The binder, an antibody Fv, covered a small surface of ribosomal protein bS20 from Planctomycetota, where one helix ends, turns through a short loop and runs into the next. Alanines and a methionine make much of this patch nonpolar, with acidic side chains among them and lysines around the edge.

Target sequence: MAHTKSALKRHRQSEKRNLRNRIAKSSVKSQIKKTLAAIEAGDLAMAKEAFRLATQQLDKAAKNRTIHPNEASRRKSRIARRIAALKK

Starting design: VH: QVQLVESGPALVKPTQTLTLTCSFSGFSLDDEGMGVSWIRQPPGKALEWLALIFYNDKKRYSSSLKTRLTISKDTSKSQVVLTMTNMDPVDTATYYCARSTHIAKRNSVNITLWGRGTLVTVSS VL: QPVLTQPPSASGTPGQRVTISCSGSSSNIGAYPVSWYQQVPGTAPKLLIYGNKNRRSGVPDRFSGSKSATSASLAISGLQSEDEADYYCAASDTSLPLSVVFGGGTKLTVL

All structures and outcomes here were computed predictions, and none was measured in a laboratory. Binder residues are marked heavy or light, and all others belong to the target. Numbering runs sequentially along each chain and follows no antibody scheme.

At the start, heavy Thr101 and Asn110 in CDR-H3 hydrogen-bonded to target Asp43, while heavy Arg99 and light Arg56 formed salt bridges with target Glu49. Light Tyr50, a framework residue, lay against target Ala38, Ala41 and Met46 and hydrogen-bonded to the Ala38 backbone.

## Variant 1: light N54Y

The light N54Y variant was a worse predicted binder than the starting design. In CDR-L2, light Asn54 had rested against target Ala37. With the larger tyrosine, the complex could not be modelled with confidence, so no contacts explained the decline.

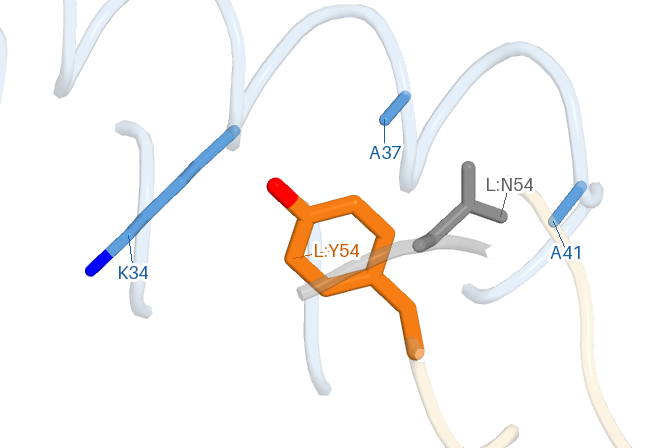
Light N54Y, with the old side chain in gray, the new one in orange, and target Lys34, Ala37 and Ala41 in blue. Here and below, any dashes link polar atoms that lie close in one sampled model; the text counts only contacts that most of the models share.

## Variant 2: heavy I103L, light S57T

All told, the variant with heavy I103L and light S57T was predicted to bind far more weakly. Heavy Ile103 had only grazed target Ala41, Gly42 and Asp43, as light Ser57 had target Gln31 and Lys34. No reliable pose emerged, and those slight contacts did not explain why two conservative mutations cost so much.

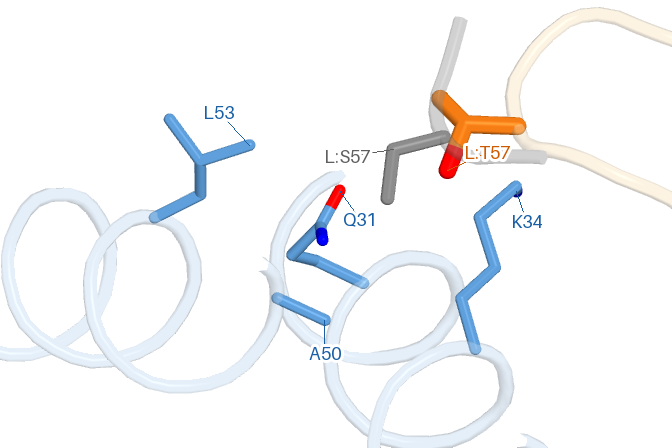
Light S57T with target Gln31, Lys34, Ala50 and Leu53.

## Variant 3: heavy N110M

Introducing heavy N110M brought a decline in predicted binding, and the start remained the running best. Heavy Asn110 had hydrogen-bonded to target Asp43 and touched Met46. The new pose was uncertain, but methionine cannot donate that hydrogen bond, which was a plausible cause.

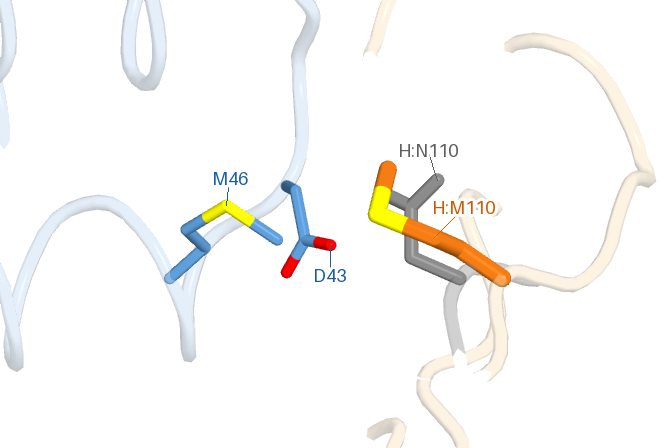
Heavy N110M laid onto the earlier design's pose, beside target Asp43 and Met46.

## Variant 4: heavy N110S, light R56P

The variant with heavy N110S and light R56P was a better predicted binder than the running best, and both mutations were carried forward. Heavy Ser110 kept the hydrogen bond to target Asp43 but gave up the contact with Met46. Light Pro56 traded the salt bridge with target Glu49 for packing against Met46, which heavy Thr112 and light Leu47 now also reached.

Heavy Arg99 lost its own bridge to target Glu49, while heavy Asp31 gained one to target Lys48. Better burial of the methionine may have outweighed the lost charge pairs, though neither mutation was tested alone.

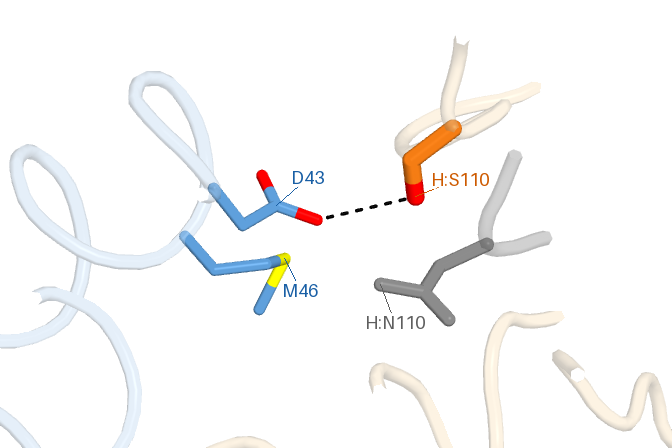
Heavy N110S beside target Asp43 and Met46.

## Variant 5: heavy S110L, light N54Y

Taken together, heavy S110L and light N54Y gave far weaker predicted binding and were dropped. Heavy Ser110 had bonded to target Asp43, and light Asn54 had only brushed target Ala37 and Ala41. The variant could not be placed reliably. Leucine, like methionine, offers the aspartate no hydrogen bond, but the tyrosine may have shared the blame.

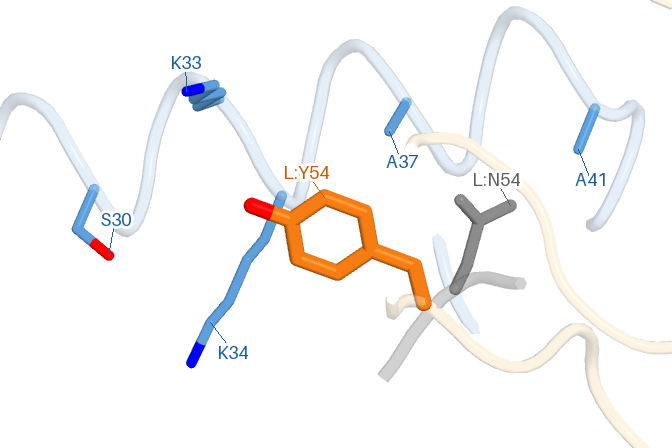
Light N54Y with target Lys33, Lys34, Ala37 and Ala41.

## Variant 6: heavy A104V, heavy S110N, light N54Y

Combining heavy A104V and S110N with light N54Y improved predicted binding and gave a new running best. Heavy Val104 kept the alanine's backbone-to-backbone hydrogen bond with target Gly42, though not its packing, and the restored heavy Asn110 still bonded to target Asp43. Light Tyr54 turned a marginal contact into packing across target Ala37, Glu40 and Ala41, with a hydrogen bond to Glu40.

Elsewhere, heavy Arg99 regained target Glu49 and heavy Glu32 met target Leu44. Heavy Asp31, light Leu47 and light Tyr50 lost contacts with target Lys48, Met46 and Asp43, respectively. An aromatic ring suits an alanine-rich helix face, but this tyrosine had hurt on its own, so any benefit probably depended on light Pro56, heavy Val104 or both.

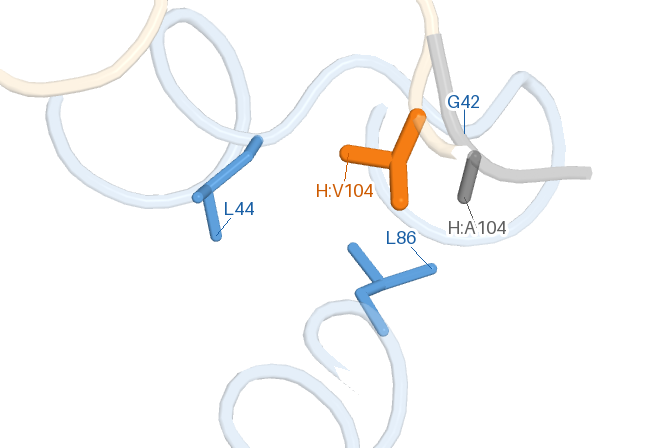
Heavy A104V with target Gly42, Leu44 and Leu86.

## Variant 7: heavy T101S, heavy H102N, light Y50W

With heavy T101S, heavy H102N and light Y50W, the design was a far worse predicted binder than the running best. Heavy Ser101 held target Asp43 but, lacking threonine's methyl group, no longer packed against Ala45. Heavy Asn102 stayed as peripheral as the histidine. Light Trp50 covered the tyrosine's patch plus target Ala37, yet lost the hydrogen bond to the Ala38 backbone. Either loss could have mattered.

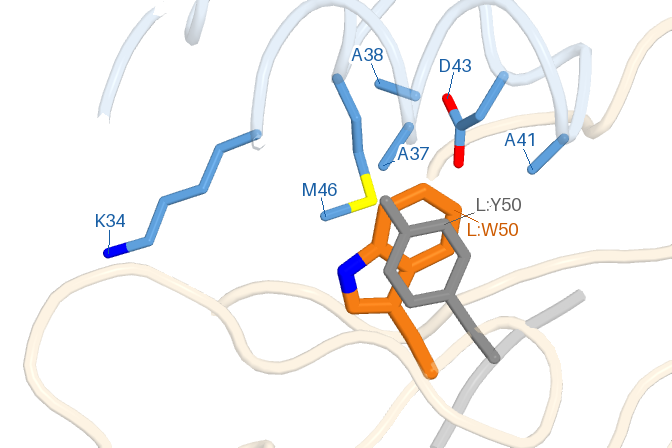
Light Y50W with target Ala37, Ala38, Ala41 and Met46.

## Variant 8: heavy R99V, heavy V104I, light Y50E

Overall, the variant with heavy R99V, heavy V104I and light Y50E was expected to bind far more weakly. It gave no trustworthy pose, so the fate of the backbone bond between heavy position 104 and target Gly42 was unknown. Likely liabilities were removing the salt bridge to target Glu49 and putting a carboxylate where light Tyr50 had covered nonpolar surface.

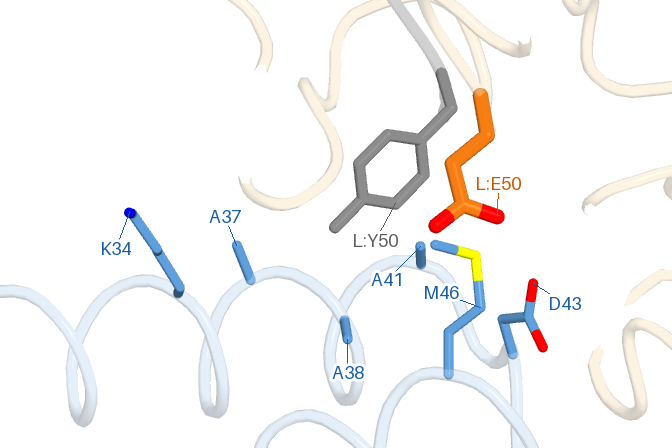
Light Y50E with target Ala38, Ala41, Asp43 and Met46.

## Variant 9: heavy T101S, H102L, N110L

Introducing heavy T101S, H102L and N110L lowered predicted binding. Heavy Ser101 again kept target Asp43 and lost Ala45, while heavy Leu102 remained at the margin. Heavy Leu110 gave up the hydrogen bond to target Asp43. Heavy Ile103 now leaned on that aspartate, and heavy Thr112 left target Met46. The result fitted a need for a hydrogen-bond donor at heavy position 110, without isolating it.

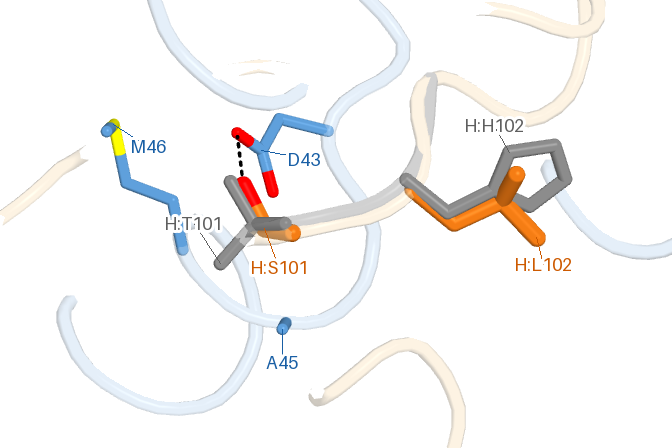
Heavy T101S and H102L with target Asp43, Ala45 and Met46.

## Variant 10: heavy R99K, T101S, K105E

The heavy R99K, T101S and K105E variant was modelled as a far worse binder than the running best. The replaced residues had engaged the target at Glu49, at Asp43 and Ala45, and at the Lys88 backbone, respectively. No dependable pose remained. Charge reversal beside the target's C-terminus was one suspect, but the two milder mutations could not be cleared.

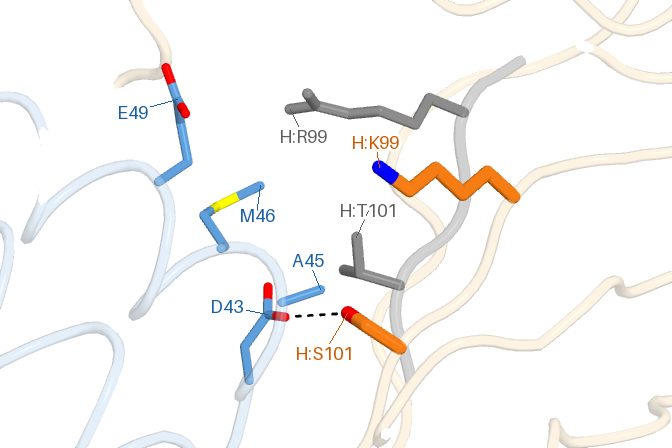
Heavy T101S and R99K with target Asp43, Ala45, Met46 and Glu49.

## Variant 11: heavy G33R, K105R

All told, heavy G33R with K105R was predicted to bind far more weakly. Heavy Gly33 had sat just within reach of target Ala45, and heavy Lys105 had bonded to the backbone of target Lys88. Arginine may have been too bulky for the glycine's place, although the pose was too uncertain to show this.

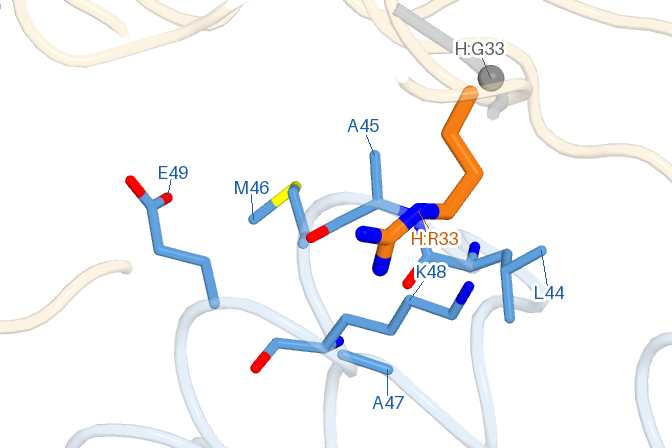
Heavy G33R laid onto the earlier design's pose, with target Leu44 through Glu49.

## Variant 12: light Y50R

Light Y50R alone produced a steep decline in predicted binding. The arginine merely skimmed target Ala37, Ala38 and Ala41, losing both the tyrosine's packing and its backbone hydrogen bond. Heavy Asn110 also let go of target Asp43. New packing by heavy Arg99 and Thr101 on target Met46, and by heavy Ile103 on target Asp43, did not compensate. A flexible, charged side chain appeared ill-suited to this nonpolar spot.

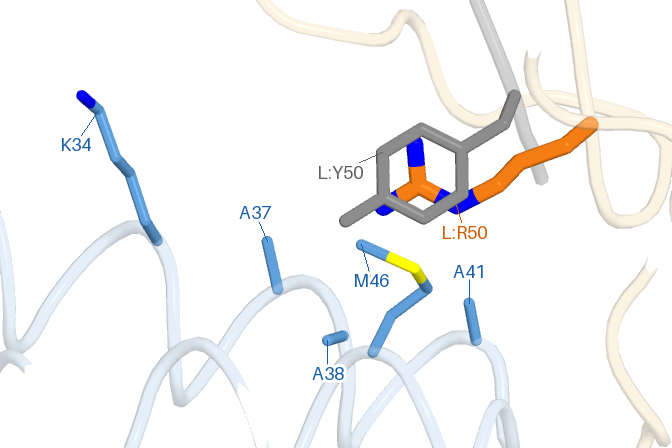
Light Y50R with target Ala37, Ala38, Ala41 and Met46.

## Variant 13: heavy H102L

The heavy H102L variant was a better predicted binder than the running best and replaced it. Leucine, like histidine, scarcely reached target Gly42, Asp43 and Leu44, and heavy Thr112 lost its contact with target Met46, so the contacts did not explain the gain. The result did suggest that variant 9 had suffered from heavy T101S, N110L or both.

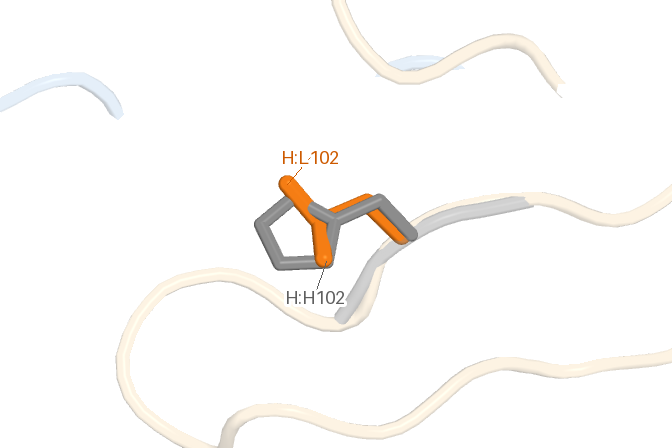
Heavy H102L, with no target residue close enough to be drawn.

## Variant 14: heavy I103V, light S57F

On balance, the variant with heavy I103V and light S57F was predicted to bind about the same, and it was not kept. Heavy Val103 rested on target Gly42 as isoleucine had. Light Phe57 only grazed target Gln31 and Lys34, adding little to the serine's faint contact with the latter.

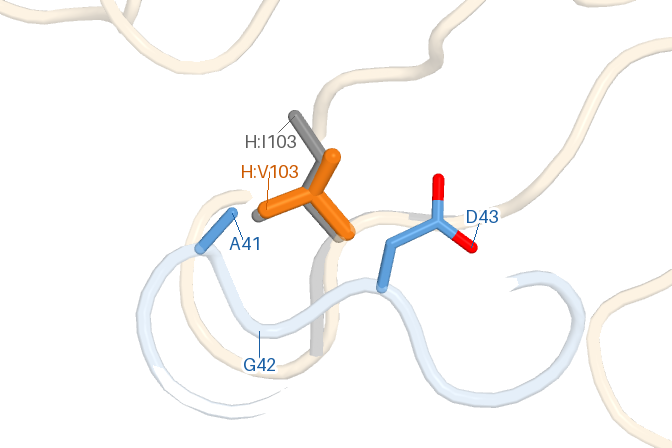
Heavy I103V with target Ala41, Gly42 and Asp43.

## Variant 15: heavy T101H, I103H

Introducing heavy T101H and I103H brought a large decline in predicted binding. Heavy His101 kept the bond to target Asp43 and spread its packing from Ala45 to Asp43 and Met46. Heavy His103 exchanged packing on target Gly42 for a hydrogen bond to the Ala41 backbone. However, the pose shifted and light Tyr50 lost its bond to target Ala38, suggesting that the new rings fitted only by displacing the binder.

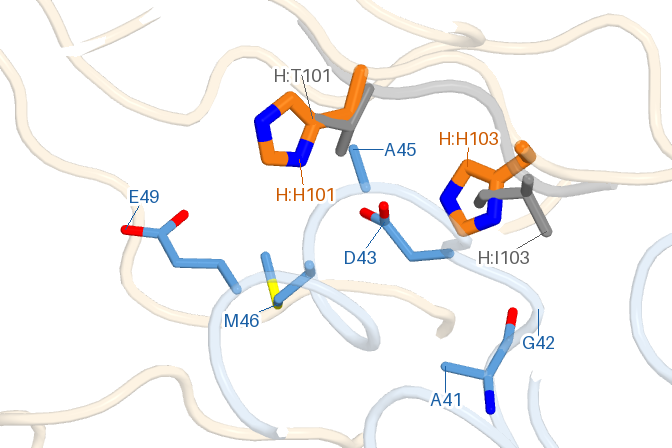
Heavy T101H and I103H with target Ala41, Gly42, Asp43, Ala45 and Met46.

## The resulting design

Variant 13 was the overall best, carrying heavy H102L and A104V with light N54Y and R56P. Its predicted binding was far better than that of the start, and its interface was modelled with moderate confidence.

Final design: VH: QVQLVESGPALVKPTQTLTLTCSFSGFSLDDEGMGVSWIRQPPGKALEWLALIFYNDKKRYSSSLKTRLTISKDTSKSQVVLTMTNMDPVDTATYYCARSTLIVKRNSVNITLWGRGTLVTVSS VL: QPVLTQPPSASGTPGQRVTISCSGSSSNIGAYPVSWYQQVPGTAPKLLIYGNKYRPSGVPDRFSGSKSATSASLAISGLQSEDEADYYCAASDTSLPLSVVFGGGTKLTVL

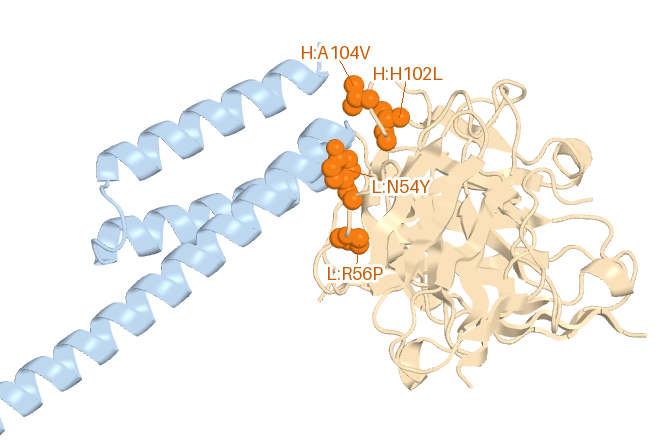
The whole final complex, with the target in pale blue, the binder in pale orange and side chains that differ from the start as orange spheres.

## What the predictions favored

At the target's loop, the predictions favored compact hydrogen-bond donors around Asp43: threonine at heavy 101 and asparagine or serine at heavy 110. Target Gly42 was met by isoleucine or valine at heavy 103 and by the backbone of heavy Val104. Leucine was preferred to histidine at heavy 102, for no visible reason.

On the helices, they favored light Tyr50, which both covered nonpolar surface and bonded to the backbone of target Ala38. Light Pro56 and Tyr54 belonged to the best combination, though neither was shown to help alone. Heavy Arg99 and Glu32 paired with target Glu49 and Lys87, and heavy Lys105 held the backbone of target Lys88.

The predictions argued most directly against replacing light Tyr50 with a charged residue and against nonpolar side chains at heavy 110. Every variant that changed heavy 33, 99, 101 or 105 also fared worse, as did those carrying light Trp50 or leucine or histidine at heavy 103, but always alongside other mutations.